Editing a minibinder against 4-carboxymuconolactone decarboxylase

The target is a bacterial 4-carboxymuconolactone decarboxylase, with the sequence: MENIRKKYEELLGFVPENIEKRLKLAALSDETDAIEIIEKYREKLIYNNPLDKKTQQLVHFALLIGGMHKEPAKLHAKGALKAGATVKELFGVCETAAITGGMPAFSLAVDCVFEAMEKSV

The starting binder is: SNEFTEFLKLVAEFLERWFDPNGDNSEDVREFRRLAKKFEKDEGDEEERREIFKEARKLMRELDQQ

Folding the sequences together gives this model.
Amino acid sequence: MENIRKKYEELLGFVPENIEKRLKLAALSDETDAIEIIEKYREKLIYNNPLDKKTQQLVHFALLIGGMHKEPAKLHAKGALKAGATVKELFGVCETAAITGGMPAFSLAVDCVFEAMEKSV
Amino acid sequence: SNEFTEFLKLVAEFLERWFDPNGDNSEDVREFRRLAKKFEKDEGDEEERREIFKEARKLMRELDQQ
């Protein structure tokens, strides 16, 4: 399970709280092999993907904004910045969100980008 | 940083185009532009820059509540 934490640190720069909760639940339930299988499958989708790391993060951000899932969207906005995304590229996602989800989606996306930049100030 | 200022300007321009550029909705656009100019001054006051950042986020959250 420590290798799973390392992979999230490399991808996001930290281990999200929901991942720590999943790892704890798996350990308490004697299901660590199940979570390792799921995480290996997830790793394959990320690293054996024709989209580069920056593009994957931007797509994740956009999809999660489409679902109005603020906290996971913020994580992927931060991951996009770490992968080299510009603020212009992140704003492009905000504009796209406005097309599909209107002002509420745009506002949520913009707030996520603000939060993702907070530690960069 | 210049990226935060650029992002604020992009938000203001989008809101201006999304809402009629008449006076009725211009307060939010004007406020985002004011924050961008204040942040751009580069006075080196980190606490003032953090307050501008918090104010920008507050404006977006208030706009989202409509």

Every structure and every effect on binding described here is predicted by computation, not measured.

Step 1 makes V11->T in the binder's first helix and F53->W in its third. The starting design has no reliable placement on the target, so the old residues have no contacts to describe. The pair is predicted to improve binding, and the result becomes the current lead. W53 lies against target F114, E118 and V121 and forms a hydrogen bond to the backbone of F114, while T11 only grazes target F91, F106 and V110. Tryptophan offers a broader ring than phenylalanine and an NH donor, which may help settle the binder, though neither edit can be credited alone.

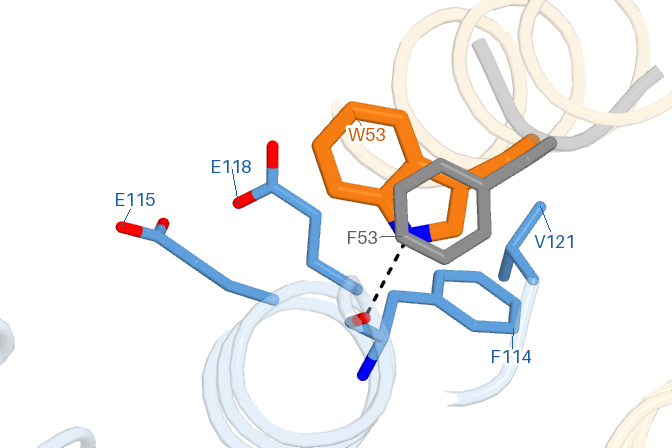
F53->W beside target F114, E115, E118 and V121, with the old side chain in gray, the new one in orange and target residues in blue. Each close-up shows one of several predicted models, with close polar atoms joined by dashes; the description keeps to bonds found in a majority of the models.

Step 2 combines F4->M in helix 1 with F32->W in helix 2. Binder F4 touches target F114, M117 and V121, and binder F32 also rests on F114. The variant ranks lower and is dropped. The model can no longer place it with confidence. Flexible methionine may fill the space less well than a flat ring, or tryptophan may crowd its neighbors.

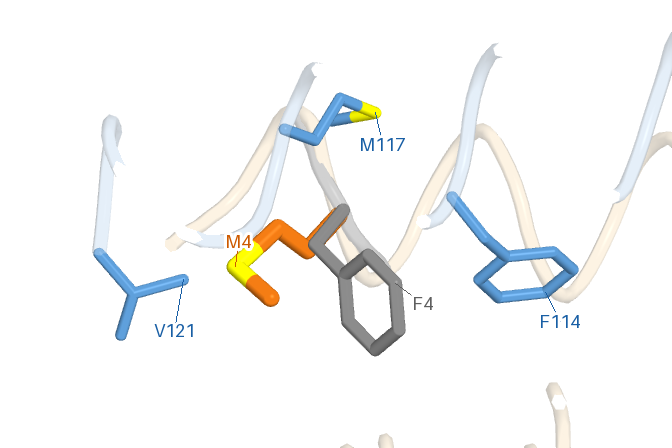
F4->M with target F114, M117 and V121.

Step 3 makes M60->I in helix 3, where the methionine touches target F106, S107, V110 and F114. The edit is predicted to be helpful and is kept. I60 retains all of these but F106, and binder E6 and L10 lose contact with target K88. Since contacts are lost, the benefit may lie in fit: a compact, branched side chain has less motion to give up on burial.

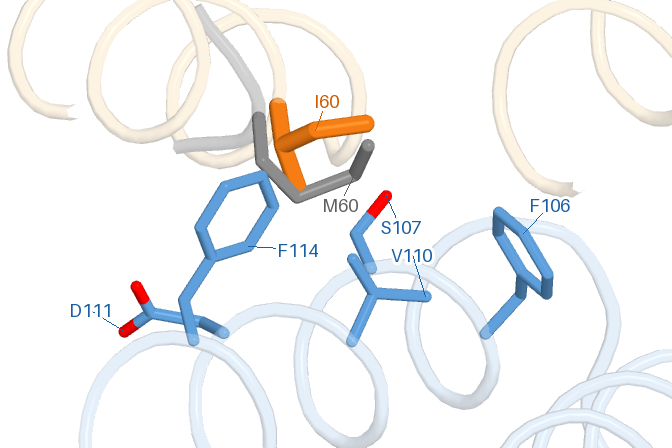
M60->I with target F106, S107, V110, D111 and F114.

Step 4 makes D45->N in a binder loop that has no lasting contact with the target. The design ranks higher and becomes the current lead. N45 also stays clear of the target, but binder R61 gains a salt bridge to target D111. Any effect of removing the loop's charge is presumably indirect.

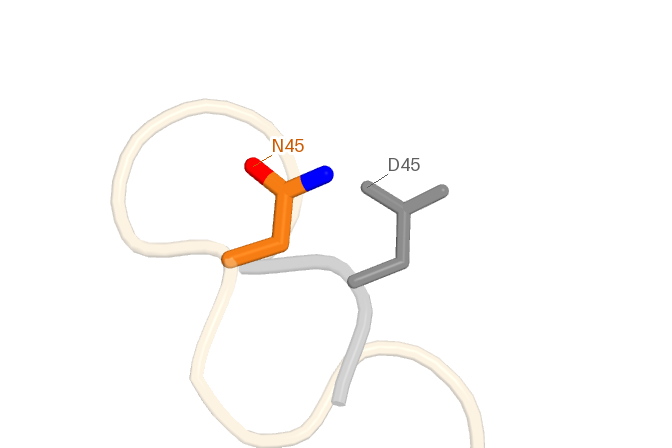
D45->N, with no target residue near enough to draw.

Step 5 makes N25->F at another loop position without a persistent partner on the target. By the model, this variant is more likely to bind, so the edit is carried forward. The new ring finds no stable contact either, and the interface offers no explanation for the gain.

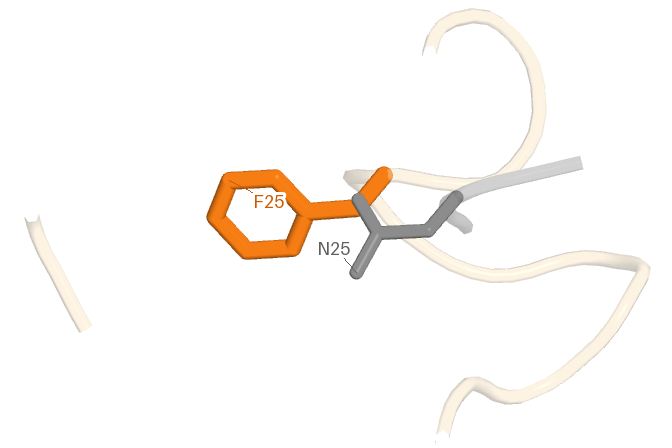
N25->F, with no target residue within drawing range.

Step 6 makes F32->D, replacing the helix 2 ring that rests on target F114. This is predicted to impair binding severely, and F32 stays. The variant has no dependable bound arrangement. Burying a carboxylate beside an aromatic ring means stripping away its water with little in return, and losing the phenylalanine may also loosen the binder's own core.

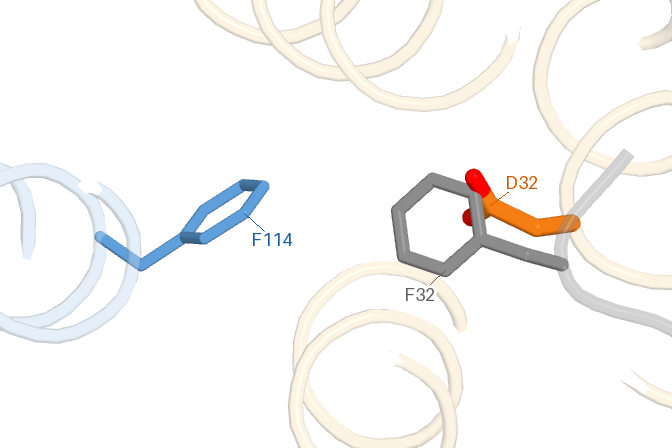
F32->D with target F114.

Step 7 pairs W53->Y with D64->L, both in helix 3. In the current lead, W53 touches target F114, M117 and E118, and D64 touches target S107. The variant is expected to be a weaker binder and is set aside. Y53 hydrogen-bonds to the backbone of target F114 and still meets F114 and E118, but not M117, while L64 reaches target P104, S107 and L108. Binder F25 gains target M103, but binder L10, W18 and R61 lose their packing against target K88, G102 and D111, respectively. The smaller ring may cover its patch less well, although either edit could be responsible.

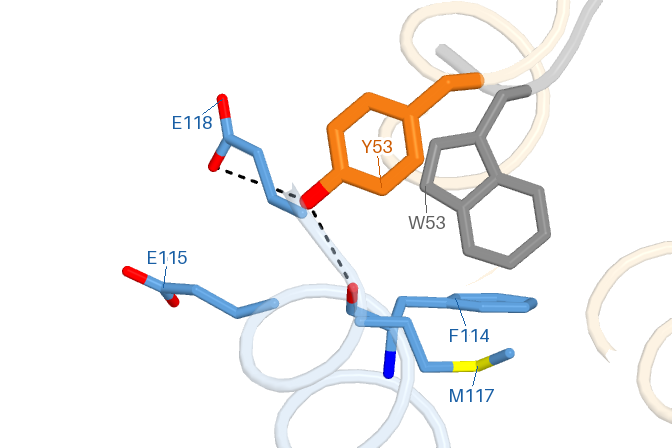
W53->Y with target F114, E115, M117 and E118.

Step 8 makes R57->Y in helix 3. The arginine lies against target F114 and forms salt bridges with target D111, E115 and E118. The design ranks far lower, and the edit is discarded. No trustworthy pose remains. Tyrosine could in principle pack against a ring, but it has no positive charge for this acidic cluster, which is the likely problem.

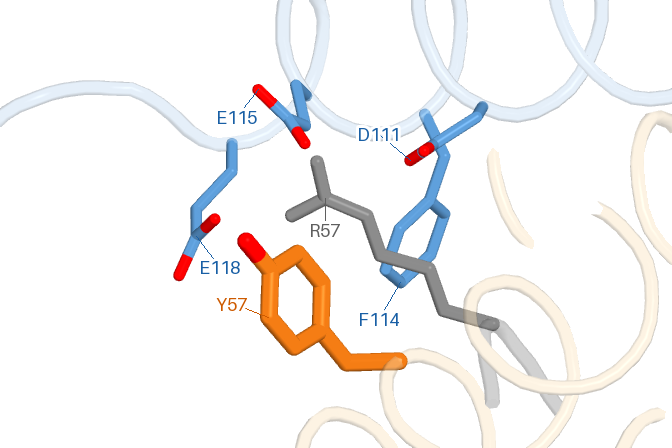
R57->Y with target D111, F114, E115 and E118.

Step 9 makes F19->D in a binder loop, where the phenylalanine touches target M103. The edit is predicted to improve binding and joins the current lead. D19 has no stable contact, binder F25 now lies on target M103, and binder W18 loses target G102. Plausibly the loop rearranges so that the ring added in step 5 takes over the hydrophobic contact while the aspartate faces water.

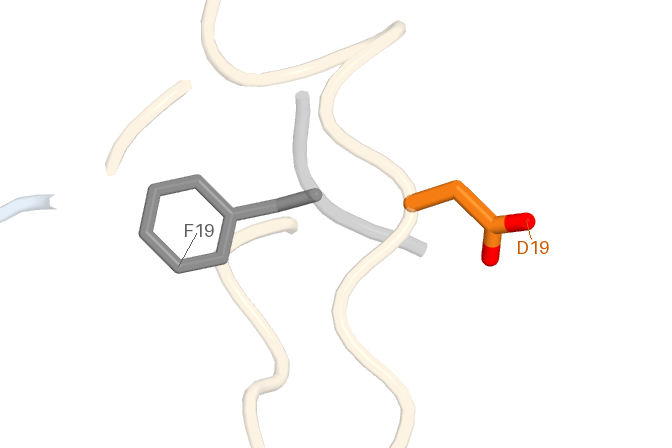
F19->D, with the old binder laid onto the new pose and no target residue close enough to show.

Step 10 makes E48->I near the start of helix 3, where the glutamate does not engage the target. By the model, the variant is much less likely to bind, and it is rejected. I48 does not engage the target either, while binder L15 gains target M103 and binder R17 gains a salt bridge to target E95. These contacts do not explain the drop. One possibility is a less stable binder, since glutamate suits the first turn of a helix better than isoleucine does.

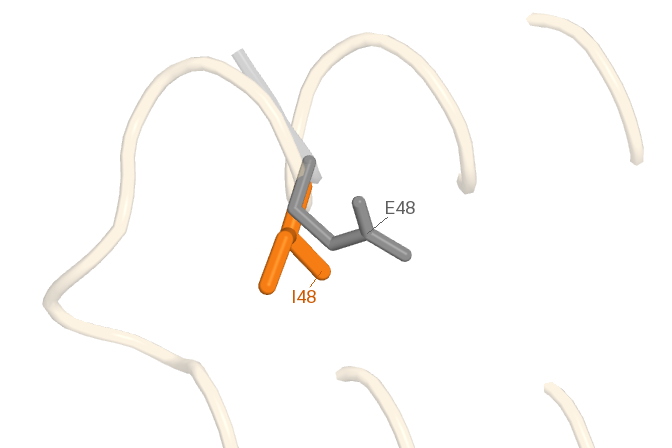
E48->I, with no target residue close enough to appear.

Step 11 joins D20->G in a loop with K37->E in helix 2. Neither old residue has a regular contact with the target. The variant ranks about level with the current lead, which stays. Both new residues remain off the interface, and a salt bridge from binder R17 to target E95 appears without evident benefit.

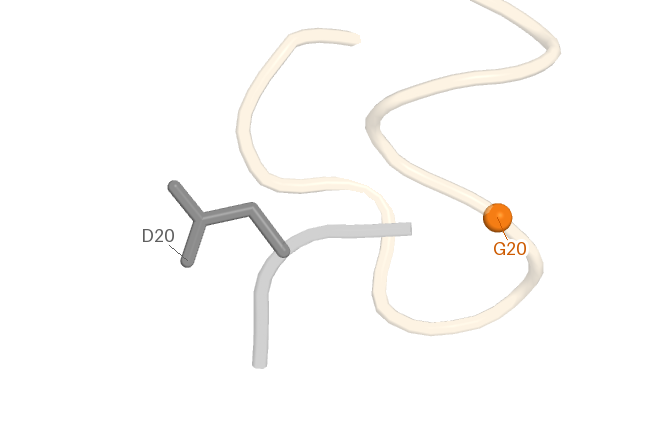
D20->G, with the old binder overlaid on the new pose and no target residue in range.

Step 12 makes R61->D in helix 3, where the arginine lies against target D111 and forms a salt bridge with it. The edit is predicted to be harmful and is not kept. D61 puts a negative charge close to target D111, so repulsion probably replaces attraction. Contacts shift elsewhere too: binder F4, E6 and L8 lose target V121, V87 and F114, respectively, while binder L15 and W18 gain target M103 and G102, and binder L63 gains a backbone hydrogen bond to target S107.

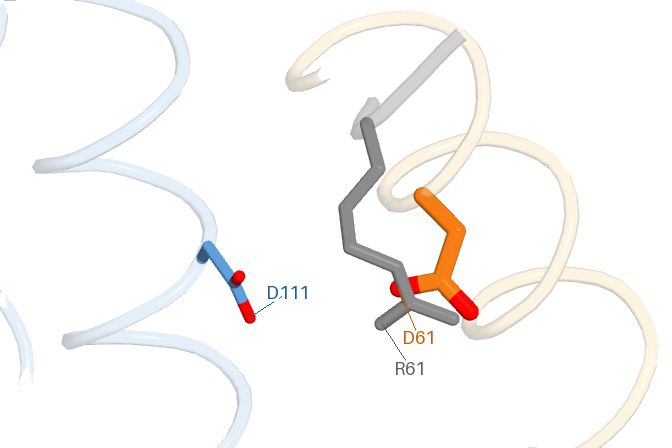
R61->D with target D111.

Step 13 makes K37->E alone, at the helix 2 lysine that has no steady partner on the target. It is predicted to be harmless but brings no gain, so the current lead stands. E37 stays off the target, binder R17 again pairs with target E95, and binder D64 loses target S107. Charge reversal seems to matter little here, probably because this position, unlike 61, has no charged partner across the interface.

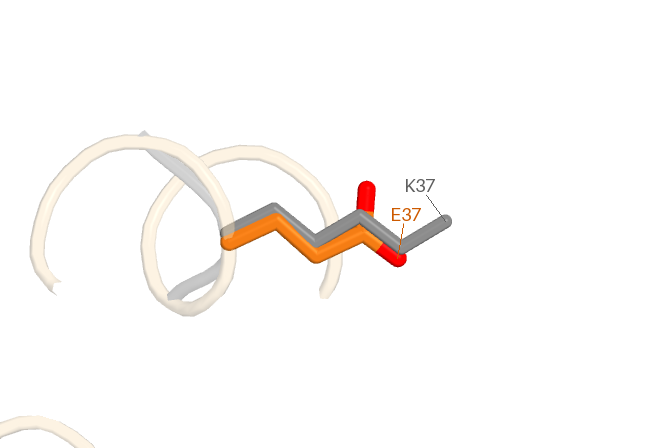
K37->E, with no target residue near enough to include.

Step 14 makes K41->A and D42->N at the end of helix 2, where neither residue holds a contact with the target. The design is expected to bind more weakly, and both edits are dropped. The new residues are also out of contact, and binder L15 gains target M103. Nothing at the interface accounts for the loss.

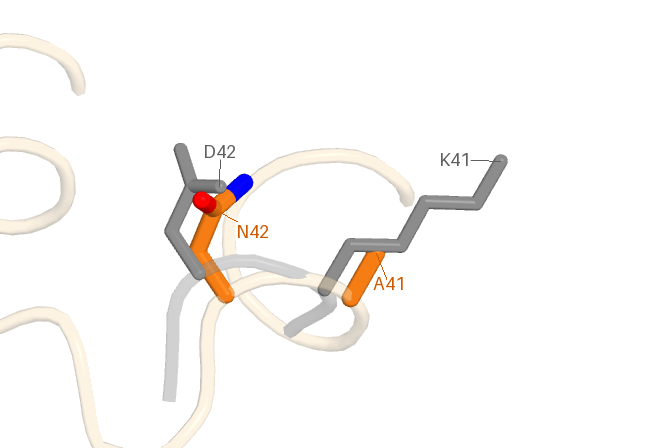
K41->A and D42->N, with no target residue within drawing distance.

Step 15 makes F4->R, replacing the helix 1 ring that sits on target F114, M117 and V121. The variant ranks lower, so F4 remains. R4 keeps only M117. Binder F25 and F39 lose target M103 and V121, the salt bridge to target E118 passes from binder R50 to R57, and binder W53 gains target M117. A flexible, charged side chain is probably a poor substitute for a ring on this nonpolar patch.

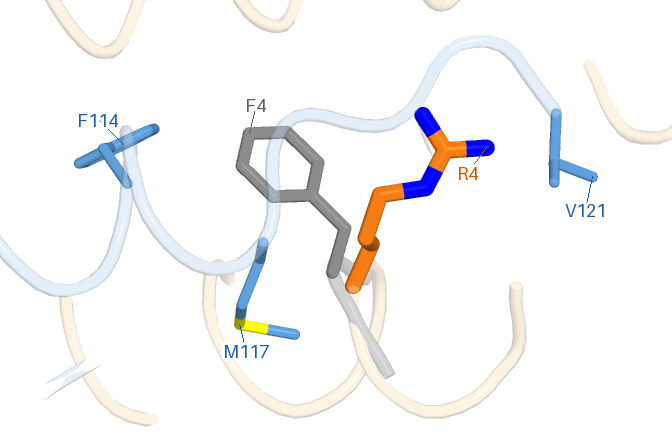
F4->R with target F114, M117 and V121.

Step 16 makes P21->G in a loop, at a proline with no sustained target contact. Predicted binding is essentially unchanged, and the edit is not adopted. G21 is likewise out of contact, and the bridge from binder R17 to target E95 turns up again. The interface apparently does not depend on proline's rigidity here.

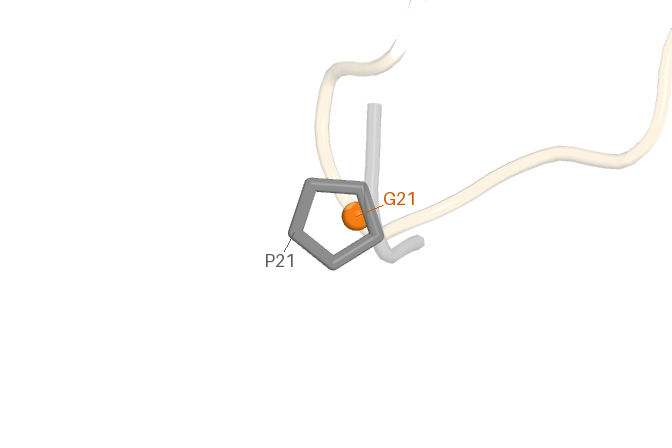
P21->G, with no target residue close enough to draw.

Step 17 makes D64->S near the end of helix 3, where the aspartate touches target P104 and S107. The design ranks about the same, and the current lead is retained. S64 only brushes those residues, and binder L15 gains target M103. This suggests that the aspartate's charge and packing contribute little.

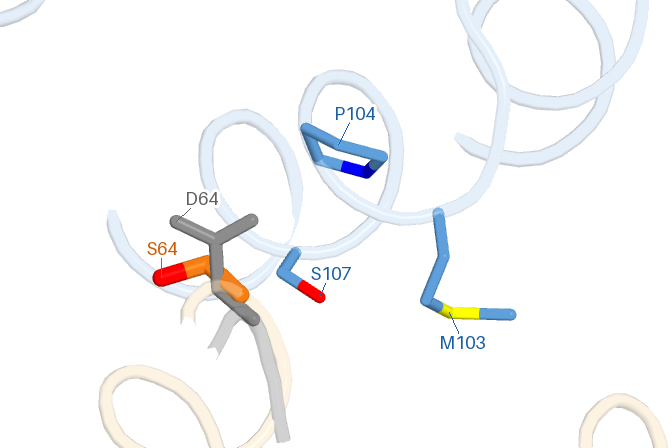
D64->S with target M103, P104 and S107.

Step 18 makes D64->M, replacing the same aspartate beside target P104 and S107. By the model, the variant is about as likely to bind as the current lead, which keeps D64. M64 touches target S107 and L108, and binder L15 again reaches target M103. The position seems to accept quite different side chains, which hints, without proving it, that W53->Y was the costly edit in step 7.

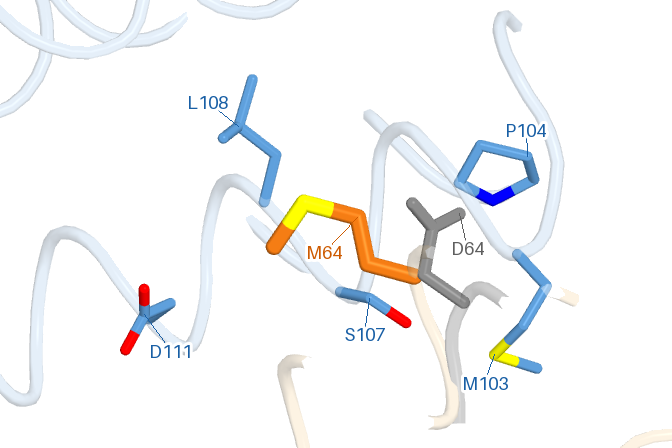
D64->M with target M103, P104, S107, L108 and D111.

Step 19 combines E43->L in a loop with E48->I in helix 3. Neither glutamate is in steady contact with the target. The pair is predicted to impair binding greatly and is discarded. The model finds no convincing placement for the variant. E48->I alone ranks far lower in step 10 and may be enough to explain this, so the effect of E43->L is unknown.

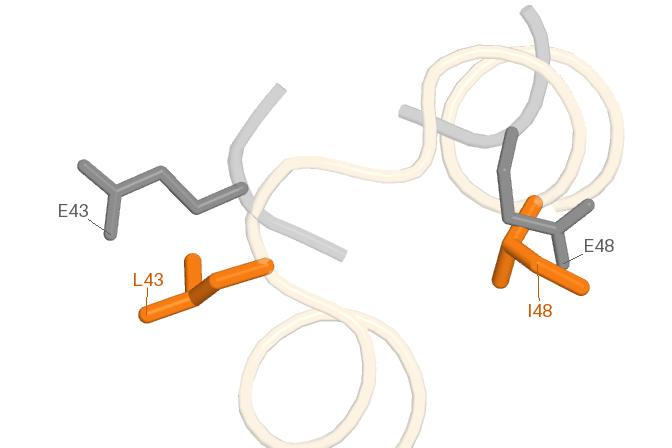
E43->L and E48->I, with the variant laid onto the earlier design's pose and no target residue near enough to show.

The best design overall carries V11->T, F19->D, N25->F, D45->N, F53->W and M60->I. It ranks far higher than the start and has a confidently predicted interface. Its sequence is: SNEFTEFLKLTAEFLERWDDPNGDFSEDVREFRRLAKKFEKDEGNEEERREIWKEARKLIRELDQQ

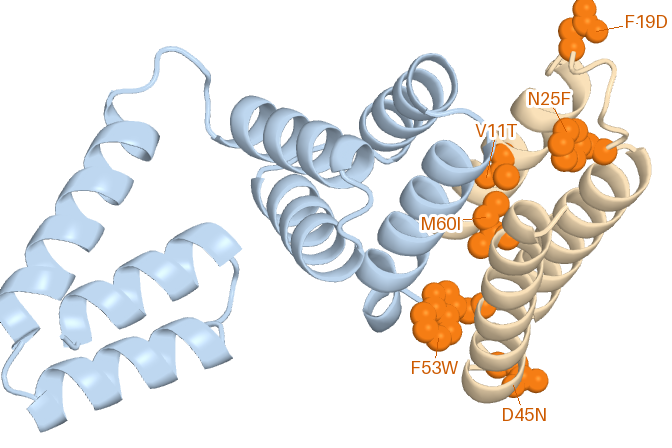
The whole final complex, with the target in pale blue, the binder in pale orange and the side chains that differ from the start as orange spheres.

The predictions favor a binder that surrounds target F114 with nonpolar side chains. Binder F4, F7, L8, F32, W53, A56 and I60 all meet it. Among the residues tried, the preferred ones are phenylalanine at 4 and 32, isoleucine at 60 and probably tryptophan at 53, which also hydrogen-bonds to the target backbone. Binder L10, F14, W18 and F25 extend the hydrophobic surface across target F91, A98, M103 and F106, although positions 10, 14 and 18 are untested.

Beside this patch, the predictions favor positive charge facing the target's acidic residues: binder R57 with target D111 and E115, binder R61 with target D111, and the untested binder R50 with target E118. Binder positions 20, 21, 37 and 64 tolerate the changes tried. Aspartate is favored at 19 when F25 is present, and asparagine at 45, though neither holds a target contact.

The changes to avoid, by the model, are charged residues at binder positions 4 and 32, loss of the arginine at 57, an acid at 61 and isoleucine at 48. That loss at 48, like the one from editing 41 and 42 together, shows that a residue can matter to predicted binding without touching the target.